Mutating a nanobody against antibiotic biosynthesis monooxygenase

The target is an antibiotic biosynthesis monooxygenase from Pseudomonadaceae: MSPSAIAIVRVQAFPGQGSALGAHLNELLDQVRQQPGCQSGELRALAADRWQVQTRWASQADLEAHLSGSKAQQWLGRLGCGELAQGLEFESRSAD

The starting nanobody, numbered sequentially rather than by an antibody scheme, is: AVQLQASGGGFVQPGGSLRLSCAASGFTIVVYTMGWFRQAPGKEREFVSYIGPGGGSTYYEDSVKGRFTISRDNSKNTVYLQMNSLRAEDTATYYCAASNRLRPKFLEEDVNYWGQGTQVTVSS

In silico complex, binder last:
């Protein structure tokens, strides 16, 4: 059994595309909240063109299973490879 | 403690193959960009390859493209570099690196954790 986990993703929009990125990230969160073990998900603006997605998971194993799945890999590709955003930064930790 | 342990280096003849492994402990690689850099004696360390979080995107420096393949096994918390068609110019110490950032280039300034390196020597 793994301890519960928090994942934080910060995403940098292209200049002027912060609102469009936010809409995409809301769609992502709707999908993520349906994943096994996902307990919550929230989206927060850090700046006009920068967003933070925070998700909480019942276990590290649930988070890892999600991130290894095909839907998560599609989103990572779209956000990290220059399609929807300039890049992203990941952080995860135990929710002790 | 966080550690990246690189292994699998050795001596090989030109045209040969080696597979490098980088096992992580103290953190879970699934959310990290994992990659390899190398440094030949008297030269600056240079980028070789990276693989993005979750195992999706891979990128290679032009001189190794088509010969090297990076991969990850998240269940073993390990990243690999399969090196084929090795040449003398590939002789270097190879360093595993981890970064919590994904963008089109993997810069040394983005690296959170470095491995100690493993020696690859390609010689007749």
């Amino acid at each position: 059994m793994s301890p519960s986990a928090i994942a934080i993703v910060r995403v940098q929009a292209f200049p002027g595309q912060g609102s469009a990125l936010g809409a995409h990230l809301n769609e992502l969160l709707d999908q993520v909240r349906q994943q096994p073990g996902c307990q919550s998900g929230e989206l927060r603006a850090l700046a006009a063109d920068r967003w933070q997605v925070q998700t909480r998971w019942a276990s590290q194993a649930d988070l890892e299973a999600h991130l290894s799945g095909s839907k998560a890999q599609q989103w990572l590709g779209r956000l990290g490879c220059g399609e929807l955003a300039q890049g992203l930064e990941f952080e995860s930790r135990s929710a002790d | 403690a966080v550690q990246l342990q690189a292994s699998g280096g050795g001596f090989v003849q030109p045209g040969g193959s080696l597979r490098l492994s980088c096992a992580a402990s103290g953190f879970t690689i699934v959310v990290y960009t994992m990659g390899w850099f190398r440094q030949a004696p008297g030269k600056e360390r240079e980028f070789v390859s990276y693989i993005g979080p979750g195992g999706g995107s891979t990128y290679y420096e032009d001189s190794v493209k088509g010969r090297f393949t990076i991969s990850r096994d998240n269940s073993k918390n390990t990243v690999y570099l399969q090196m084929n068609s090795l040449r003398a110019e590939d002789t270097a110490t190879y360093y595993c690196a981890a970064s919590n950032r994904l963008r089109p280039k993997f810069l040394e300034e983005d690296v959170n954790y470095w491995g100690q390196g493993t020696q690859v020597t390609v010689s007749s």

Every structure and every effect on binding described here is a computational prediction, not a measurement.

The first mutant, V30R in CDR1, ranks lower than the starting design. The binder's Val30 rests against the target's helical residues Glu64 and Leu67, whereas arginine only grazes Glu64 and Ser68. No salt bridge forms despite the nearby acid, so the mutation appears to give up nonpolar packing for little in return.

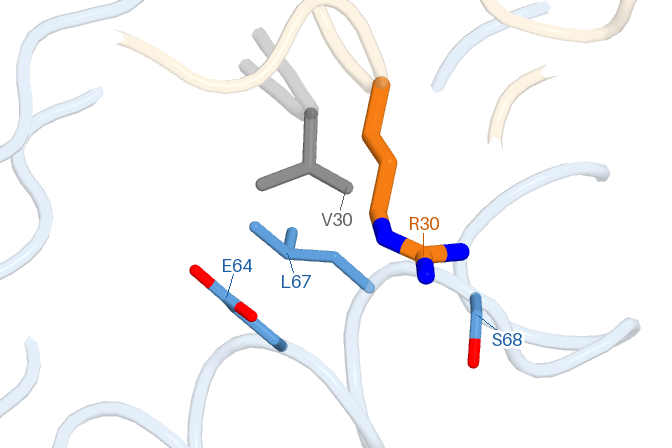
V30R is shown with the old side chain in gray, the new one in orange, and target residues Glu64, Leu67 and Ser68 in blue. The close-ups each come from a single predicted structure, whose polar contacts are dashed; the text goes by what most predictions agree on, which may be fewer bonds.

P53Y, in CDR2, is predicted to impair binding severely. The binder's Pro53 lies against a hydrophobic patch formed by the target's Leu76 and Phe90. The tyrosine mutant cannot be placed reliably, so it is only an inference that its large, rigid ring is too much for this space.

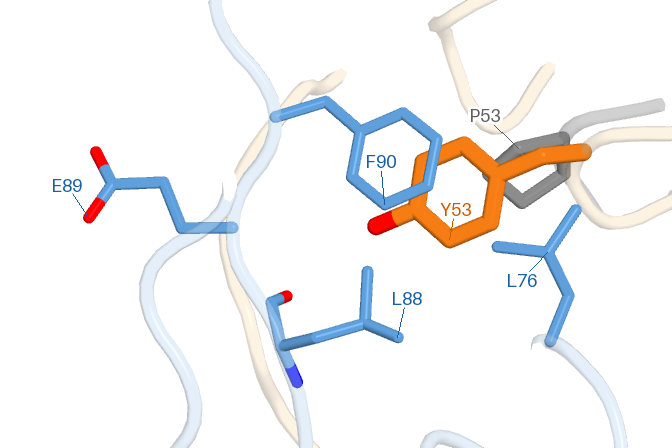
The P53Y mutant is laid onto the earlier design's pose beside target residues Leu76, Leu88, Glu89 and Phe90.

With V31F in CDR1, the nanobody is predicted to bind far more tightly. Val31 contacts the target's Leu67 and Phe90, while phenylalanine reaches Gln60, Leu63 and Leu67 along a helix and Ser92 on a strand. The broad ring probably covers surface between the two that valine is too short to bury. This mutant replaces the starting design as the incumbent, on which the next mutations are made and judged.

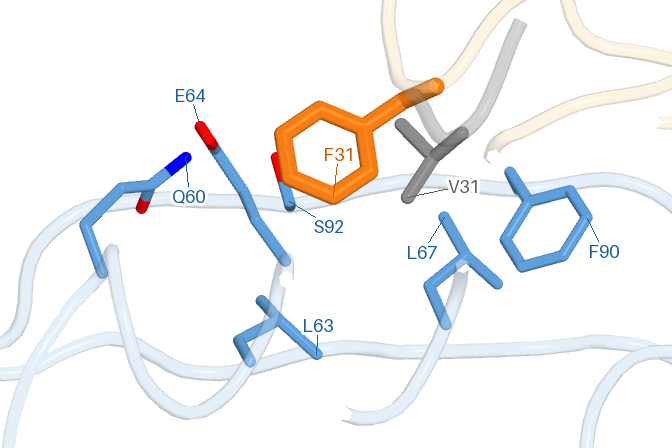
V31F is shown among target residues Gln60, Leu63, Glu64, Leu67, Phe90 and Ser92.

T28K, also in CDR1, is predicted to be beneficial. Thr28 donates a hydrogen bond to the target's Glu64 in the starting design but has no lasting contact in the incumbent. Lysine, longer and positively charged, forms a salt bridge with that glutamate, which plausibly explains the gain. The incumbent now carries V31F and T28K.

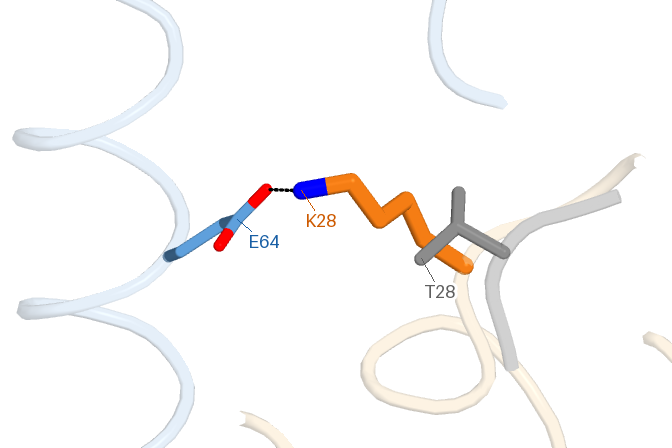
T28K is shown next to the target's Glu64.

The CDR2 mutation S57G is predicted to be neutral. Serine only brushes the target's Gln73 and Gly77, and glycine brushes these and Cys81. Elsewhere, the binder's Phe31 gains contact with the target's Glu64, and the binder's Asn74 forms a hydrogen bond to the target's Ser68. These additions bring no evident advantage, and Ser57 stays.

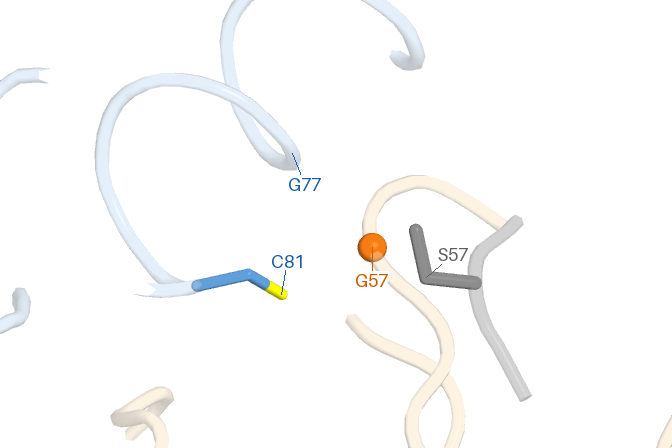
S57G is shown with target residues Gly77 and Cys81.

In CDR3, R103G is predicted to be tolerated, with no gain to carry forward. Arginine and glycine both make only glancing contact with the target's Gly80, Gln86 and Gly87, suggesting that the long side chain contributes little.

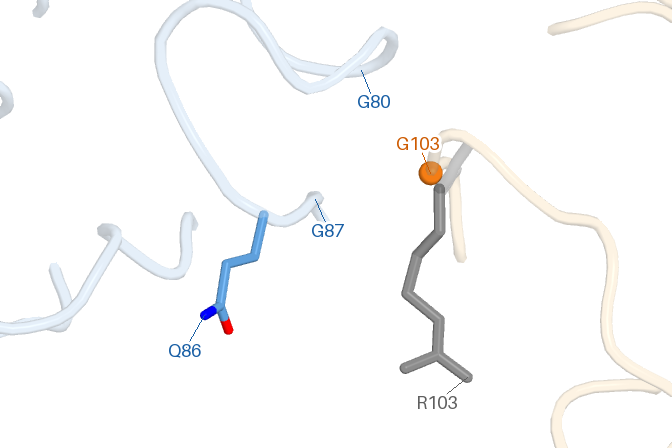
R103G is shown near target residues Gly80, Gln86 and Gly87.

R101L, in the same loop, ranks about level with the incumbent and is not kept. Either side chain leans on the target's Glu89. Since uncharged leucine does as well as arginine, this contact seems not to depend on charge.

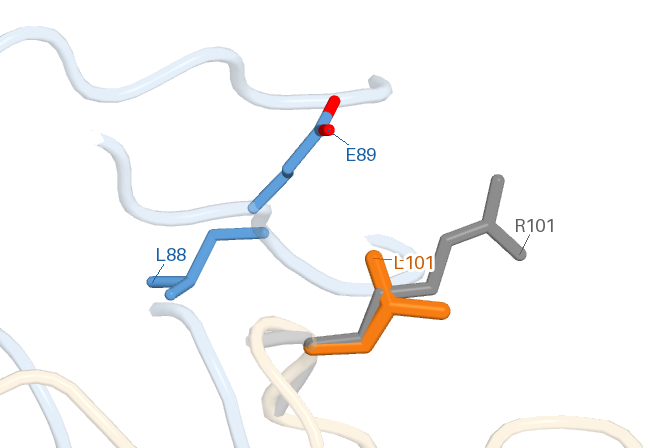
R101L is shown alongside target residues Leu88 and Glu89.

One position along, L102R is predicted to be highly damaging. The binder's Leu102 nestles against the target's Leu76, Gly80 and Leu88, and its backbone forms a hydrogen bond with that of Leu88. The arginine mutant has no dependable modelled arrangement. A likely cause is the cost of taking a charged group out of water and into a nonpolar site.

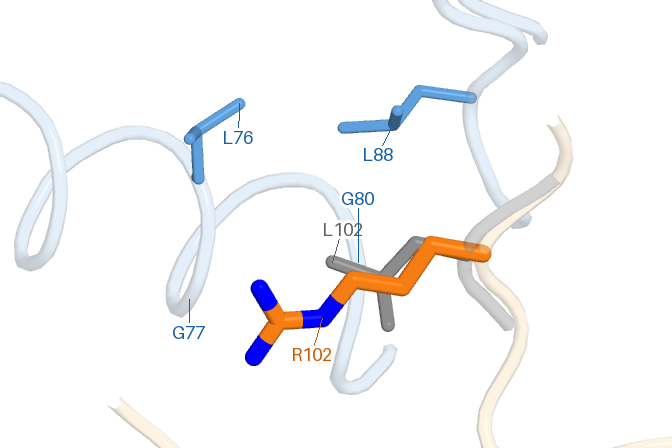
L102R is shown with target residues Leu76, Gly77, Gly80 and Leu88.

Back in CDR2, P53S ranks far lower. In the incumbent, Pro53 touches the target's Phe90 and makes a backbone hydrogen bond to its Gln73. With serine, the nanobody's placement becomes uncertain. A small polar side chain is presumably a poor cover for this hydrophobic patch, so avoiding bulk is not enough.

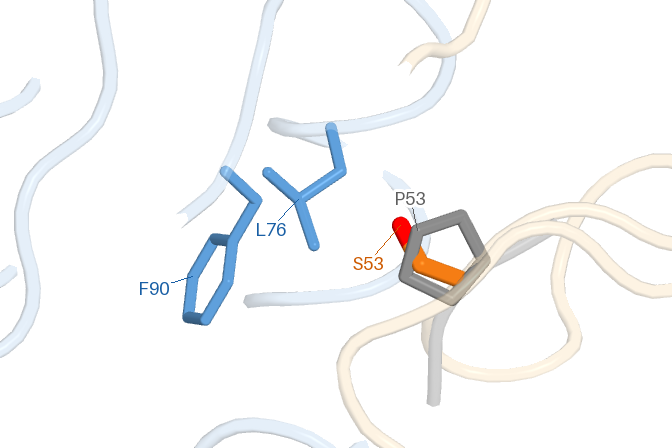
P53S is shown beside target residues Leu76 and Phe90.

The CDR1 mutant F31N is predicted to bind much more weakly. Asparagine trades the ring's packing against the target's Gln60, Leu63, Leu67 and Ser92 for a hydrogen bond to Ser92. Neither that bond nor added contact between the binder's Lys28 and the target's Glu64 appears to repay the lost nonpolar burial.

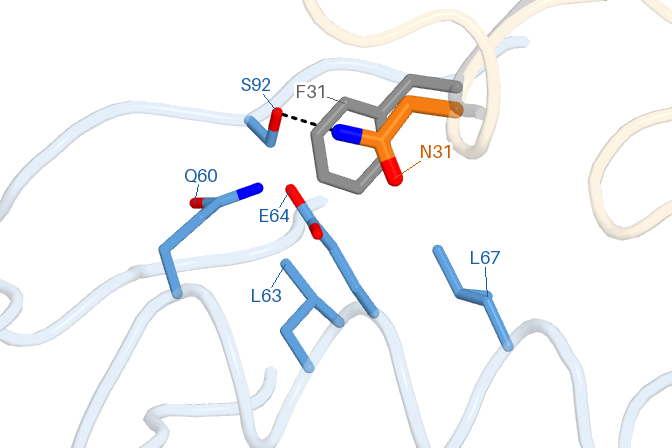
F31N is shown with target residues Gln60, Leu63, Glu64, Leu67 and Ser92.

P53L, in CDR2, is predicted to improve binding. Leucine presses against both Leu76 and Phe90 of the target, where the incumbent's proline packs against Phe90 alone. The loop's backbone hydrogen bonding to the target's Gln73 also shifts, from binder positions 53 and 56 to Gly54. Taken with tyrosine and serine, this suggests a site suited to a medium-sized aliphatic side chain. P53L joins T28K and V31F in the incumbent.

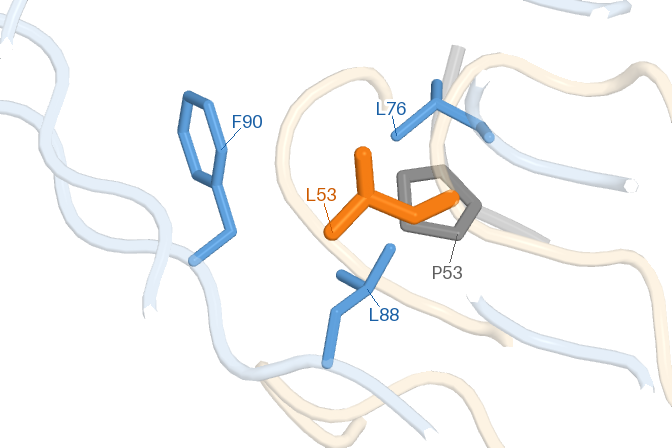
P53L is shown with target residues Leu76, Leu88 and Phe90.

In CDR1, V30Y is predicted to be strongly deleterious. Val30 now contacts only the target's Glu64. Tyrosine keeps that contact, adds Leu67, and forms hydrogen bonds to both the backbone and side chain of Ser68. These contacts do not explain the result, a reminder that a busier interface need not rank higher.

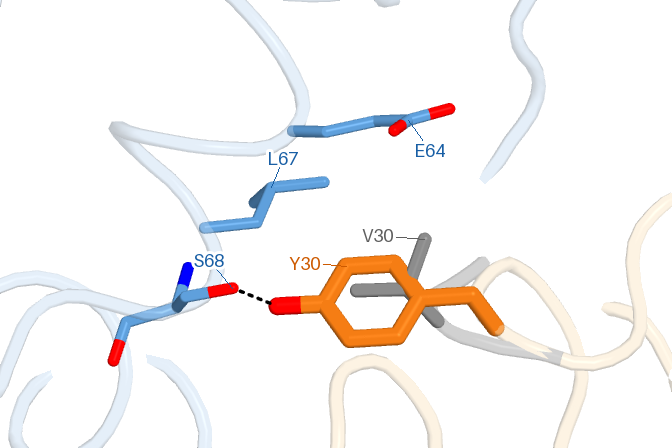
V30Y is shown against target residues Glu64, Leu67 and Ser68.

F31P ranks far lower than the incumbent. Phe31 at this stage spans the target's Gln60, Leu63, Glu64, Leu67, Phe90 and Ser92, of which proline retains only Phe90. The salt bridge from the binder's Lys28 to the target's Glu64 also disappears, perhaps because proline's constrained backbone reshapes CDR1.

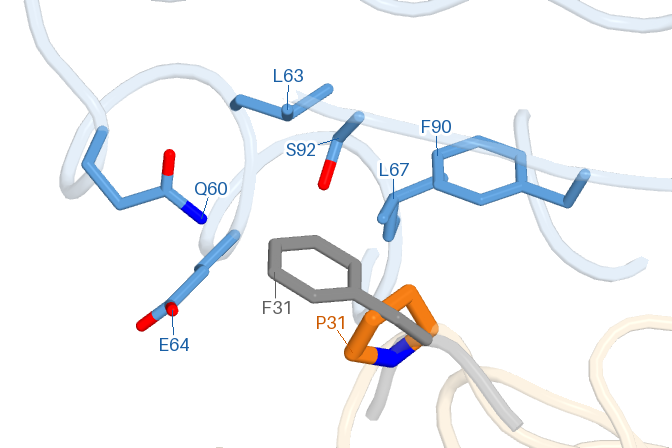
F31P is shown among target residues Gln60, Leu63, Glu64, Leu67, Phe90 and Ser92.

Removing a hydroxyl from CDR2 with Y59F is predicted to be neutral. Neither ring holds a persistent contact with the target. The binder's Leu102 picks up contact with the target's Cys81, without apparent benefit, and the incumbent stands.

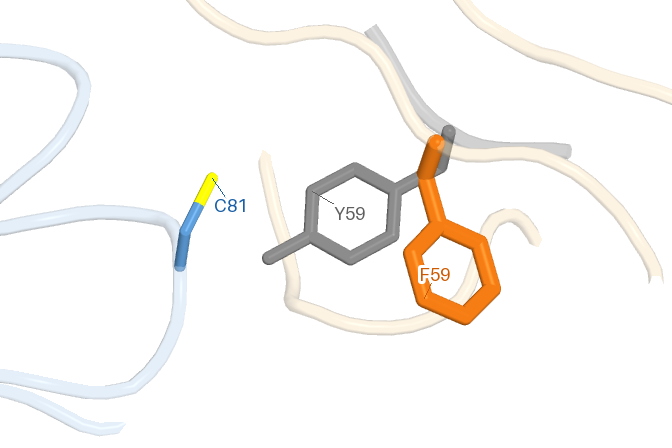
Y59F is shown with the target's Cys81.

Y59V likewise ranks about the same and is set aside. Valine engages the target no more than tyrosine does, so even the aromatic ring seems dispensable for predicted binding.

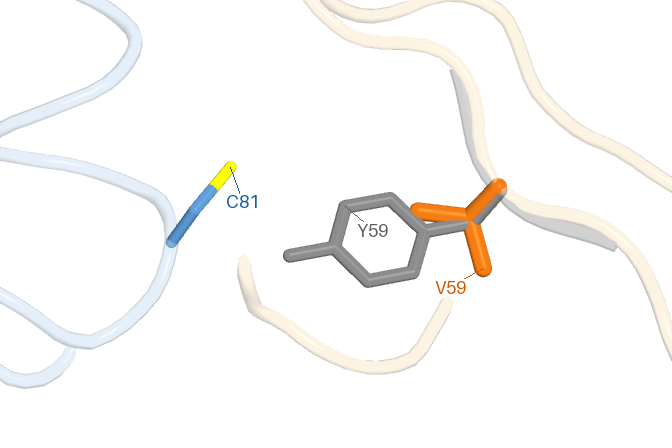
Y59V is shown with the target's Cys81.

G54R, in CDR2, is predicted to impair binding greatly. The binder's Gly54 makes a backbone hydrogen bond to the target's Gln73, and the arginine mutant yields no trustworthy binding geometry. Glycine may permit a close approach or a backbone turn that a large side chain prevents.

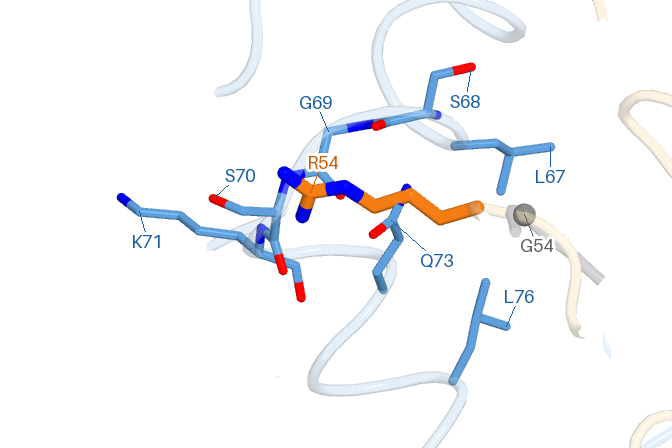
The G54R mutant is laid onto the earlier design's pose near target residues Leu67, Ser68, Gly69, Ser70, Lys71, Gln73 and Leu76.

F31N, made this time in the incumbent carrying Leu53, is predicted to be deleterious. Of the ring's broad footprint across the target's helix and strand, asparagine preserves only the contact with Phe90. The penalty is smaller than before, but both backgrounds favor the large hydrophobic residue.

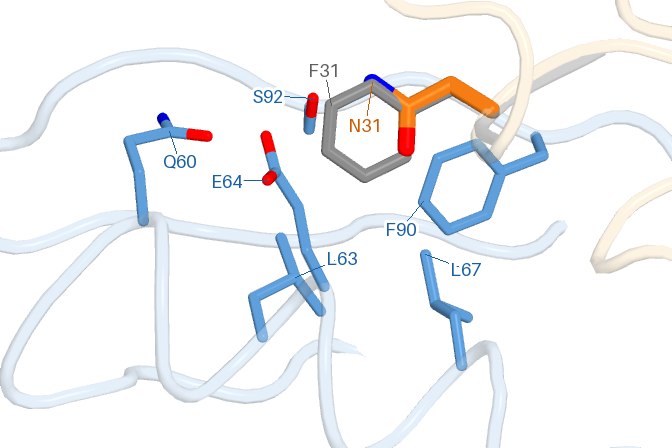
F31N is shown with target residues Gln60, Leu63, Glu64, Leu67, Phe90 and Ser92.

Reversing a CDR1 charge with K28E gives a mutant predicted to bind more weakly. The salt bridge to the target's Glu64 gives way to two negative charges close together, and a hydrogen bond gained between the binder's Asn100 and the target's Glu89 does not make up the difference. Together with T28K, this supports an electrostatic role for position 28.

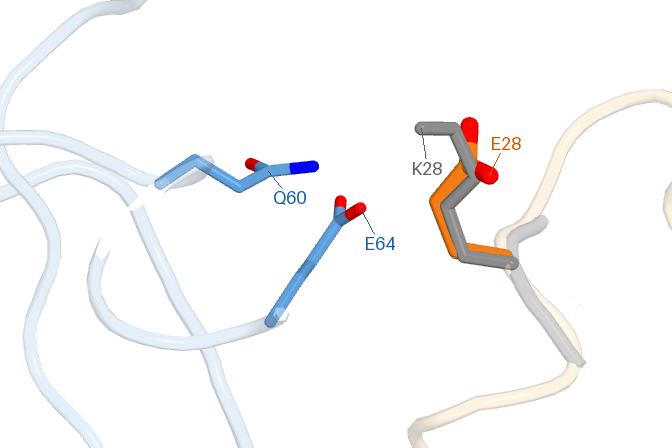
K28E is shown beside target residues Gln60 and Glu64.

L102F, in CDR3, is predicted to be tolerated but offers no advantage, so leucine stays. Phenylalanine preserves the packing against the target's Leu76, Gly80 and Leu88 and the backbone hydrogen bond to Leu88, while also reaching Gly77. Set against L102R, this suggests that nonpolar character matters more here than exact shape.

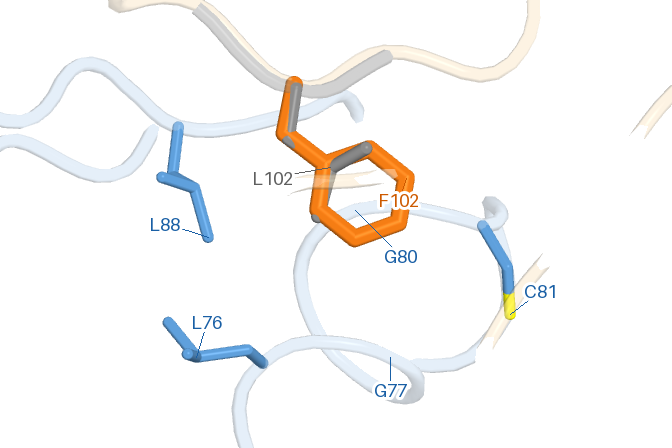
L102F is shown among target residues Leu76, Gly77, Gly80, Cys81 and Leu88.

The best design overall carries T28K, V31F and P53L, ranks far higher than the start, and has a confidently predicted interface. Its sequence is: AVQLQASGGGFVQPGGSLRLSCAASGFKIVFYTMGWFRQAPGKEREFVSYIGLGGGSTYYEDSVKGRFTISRDNSKNTVYLQMNSLRAEDTATYYCAASNRLRPKFLEEDVNYWGQGTQVTVSS

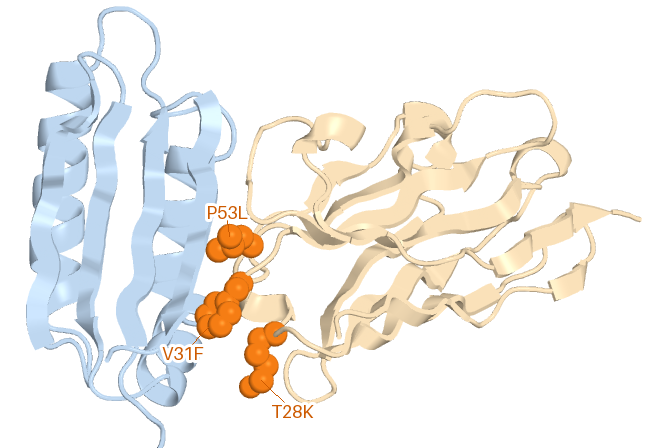
The final complex is shown with the target in pale blue, the binder in pale orange, and the side chains introduced by T28K, V31F and P53L as orange spheres.

Against this target, the predictions favor a hydrophobic anchor in each binder loop. Position 31 does best with an aromatic ring spanning the target's helix around Leu63 and Leu67 and its strand at Phe90 and Ser92. Position 53 suits leucine against the target's Leu76 and Phe90, and position 102 takes leucine or phenylalanine against its Leu76, Gly80 and Leu88.

Around these anchors, the favored binder has a positive charge at position 28 facing the target's Glu64, a compact valine at 30, and glycine at 54 beside the target's Gln73. It also keeps backbone hydrogen bonds from its Asn100 and Leu102 to the target's strand at Phe90 and Leu88, respectively. Binder positions 57, 59, 101 and 103 are indifferent to the substitutions tried.

The predictions argue against arginine or tyrosine at binder position 30, asparagine or proline at 31, serine or tyrosine at 53, arginine at 54 or 102, and a negative charge at 28. They favor nonpolar side chains that fit the target's hydrophobic patches over extra hydrogen bonds that come at the expense of that packing.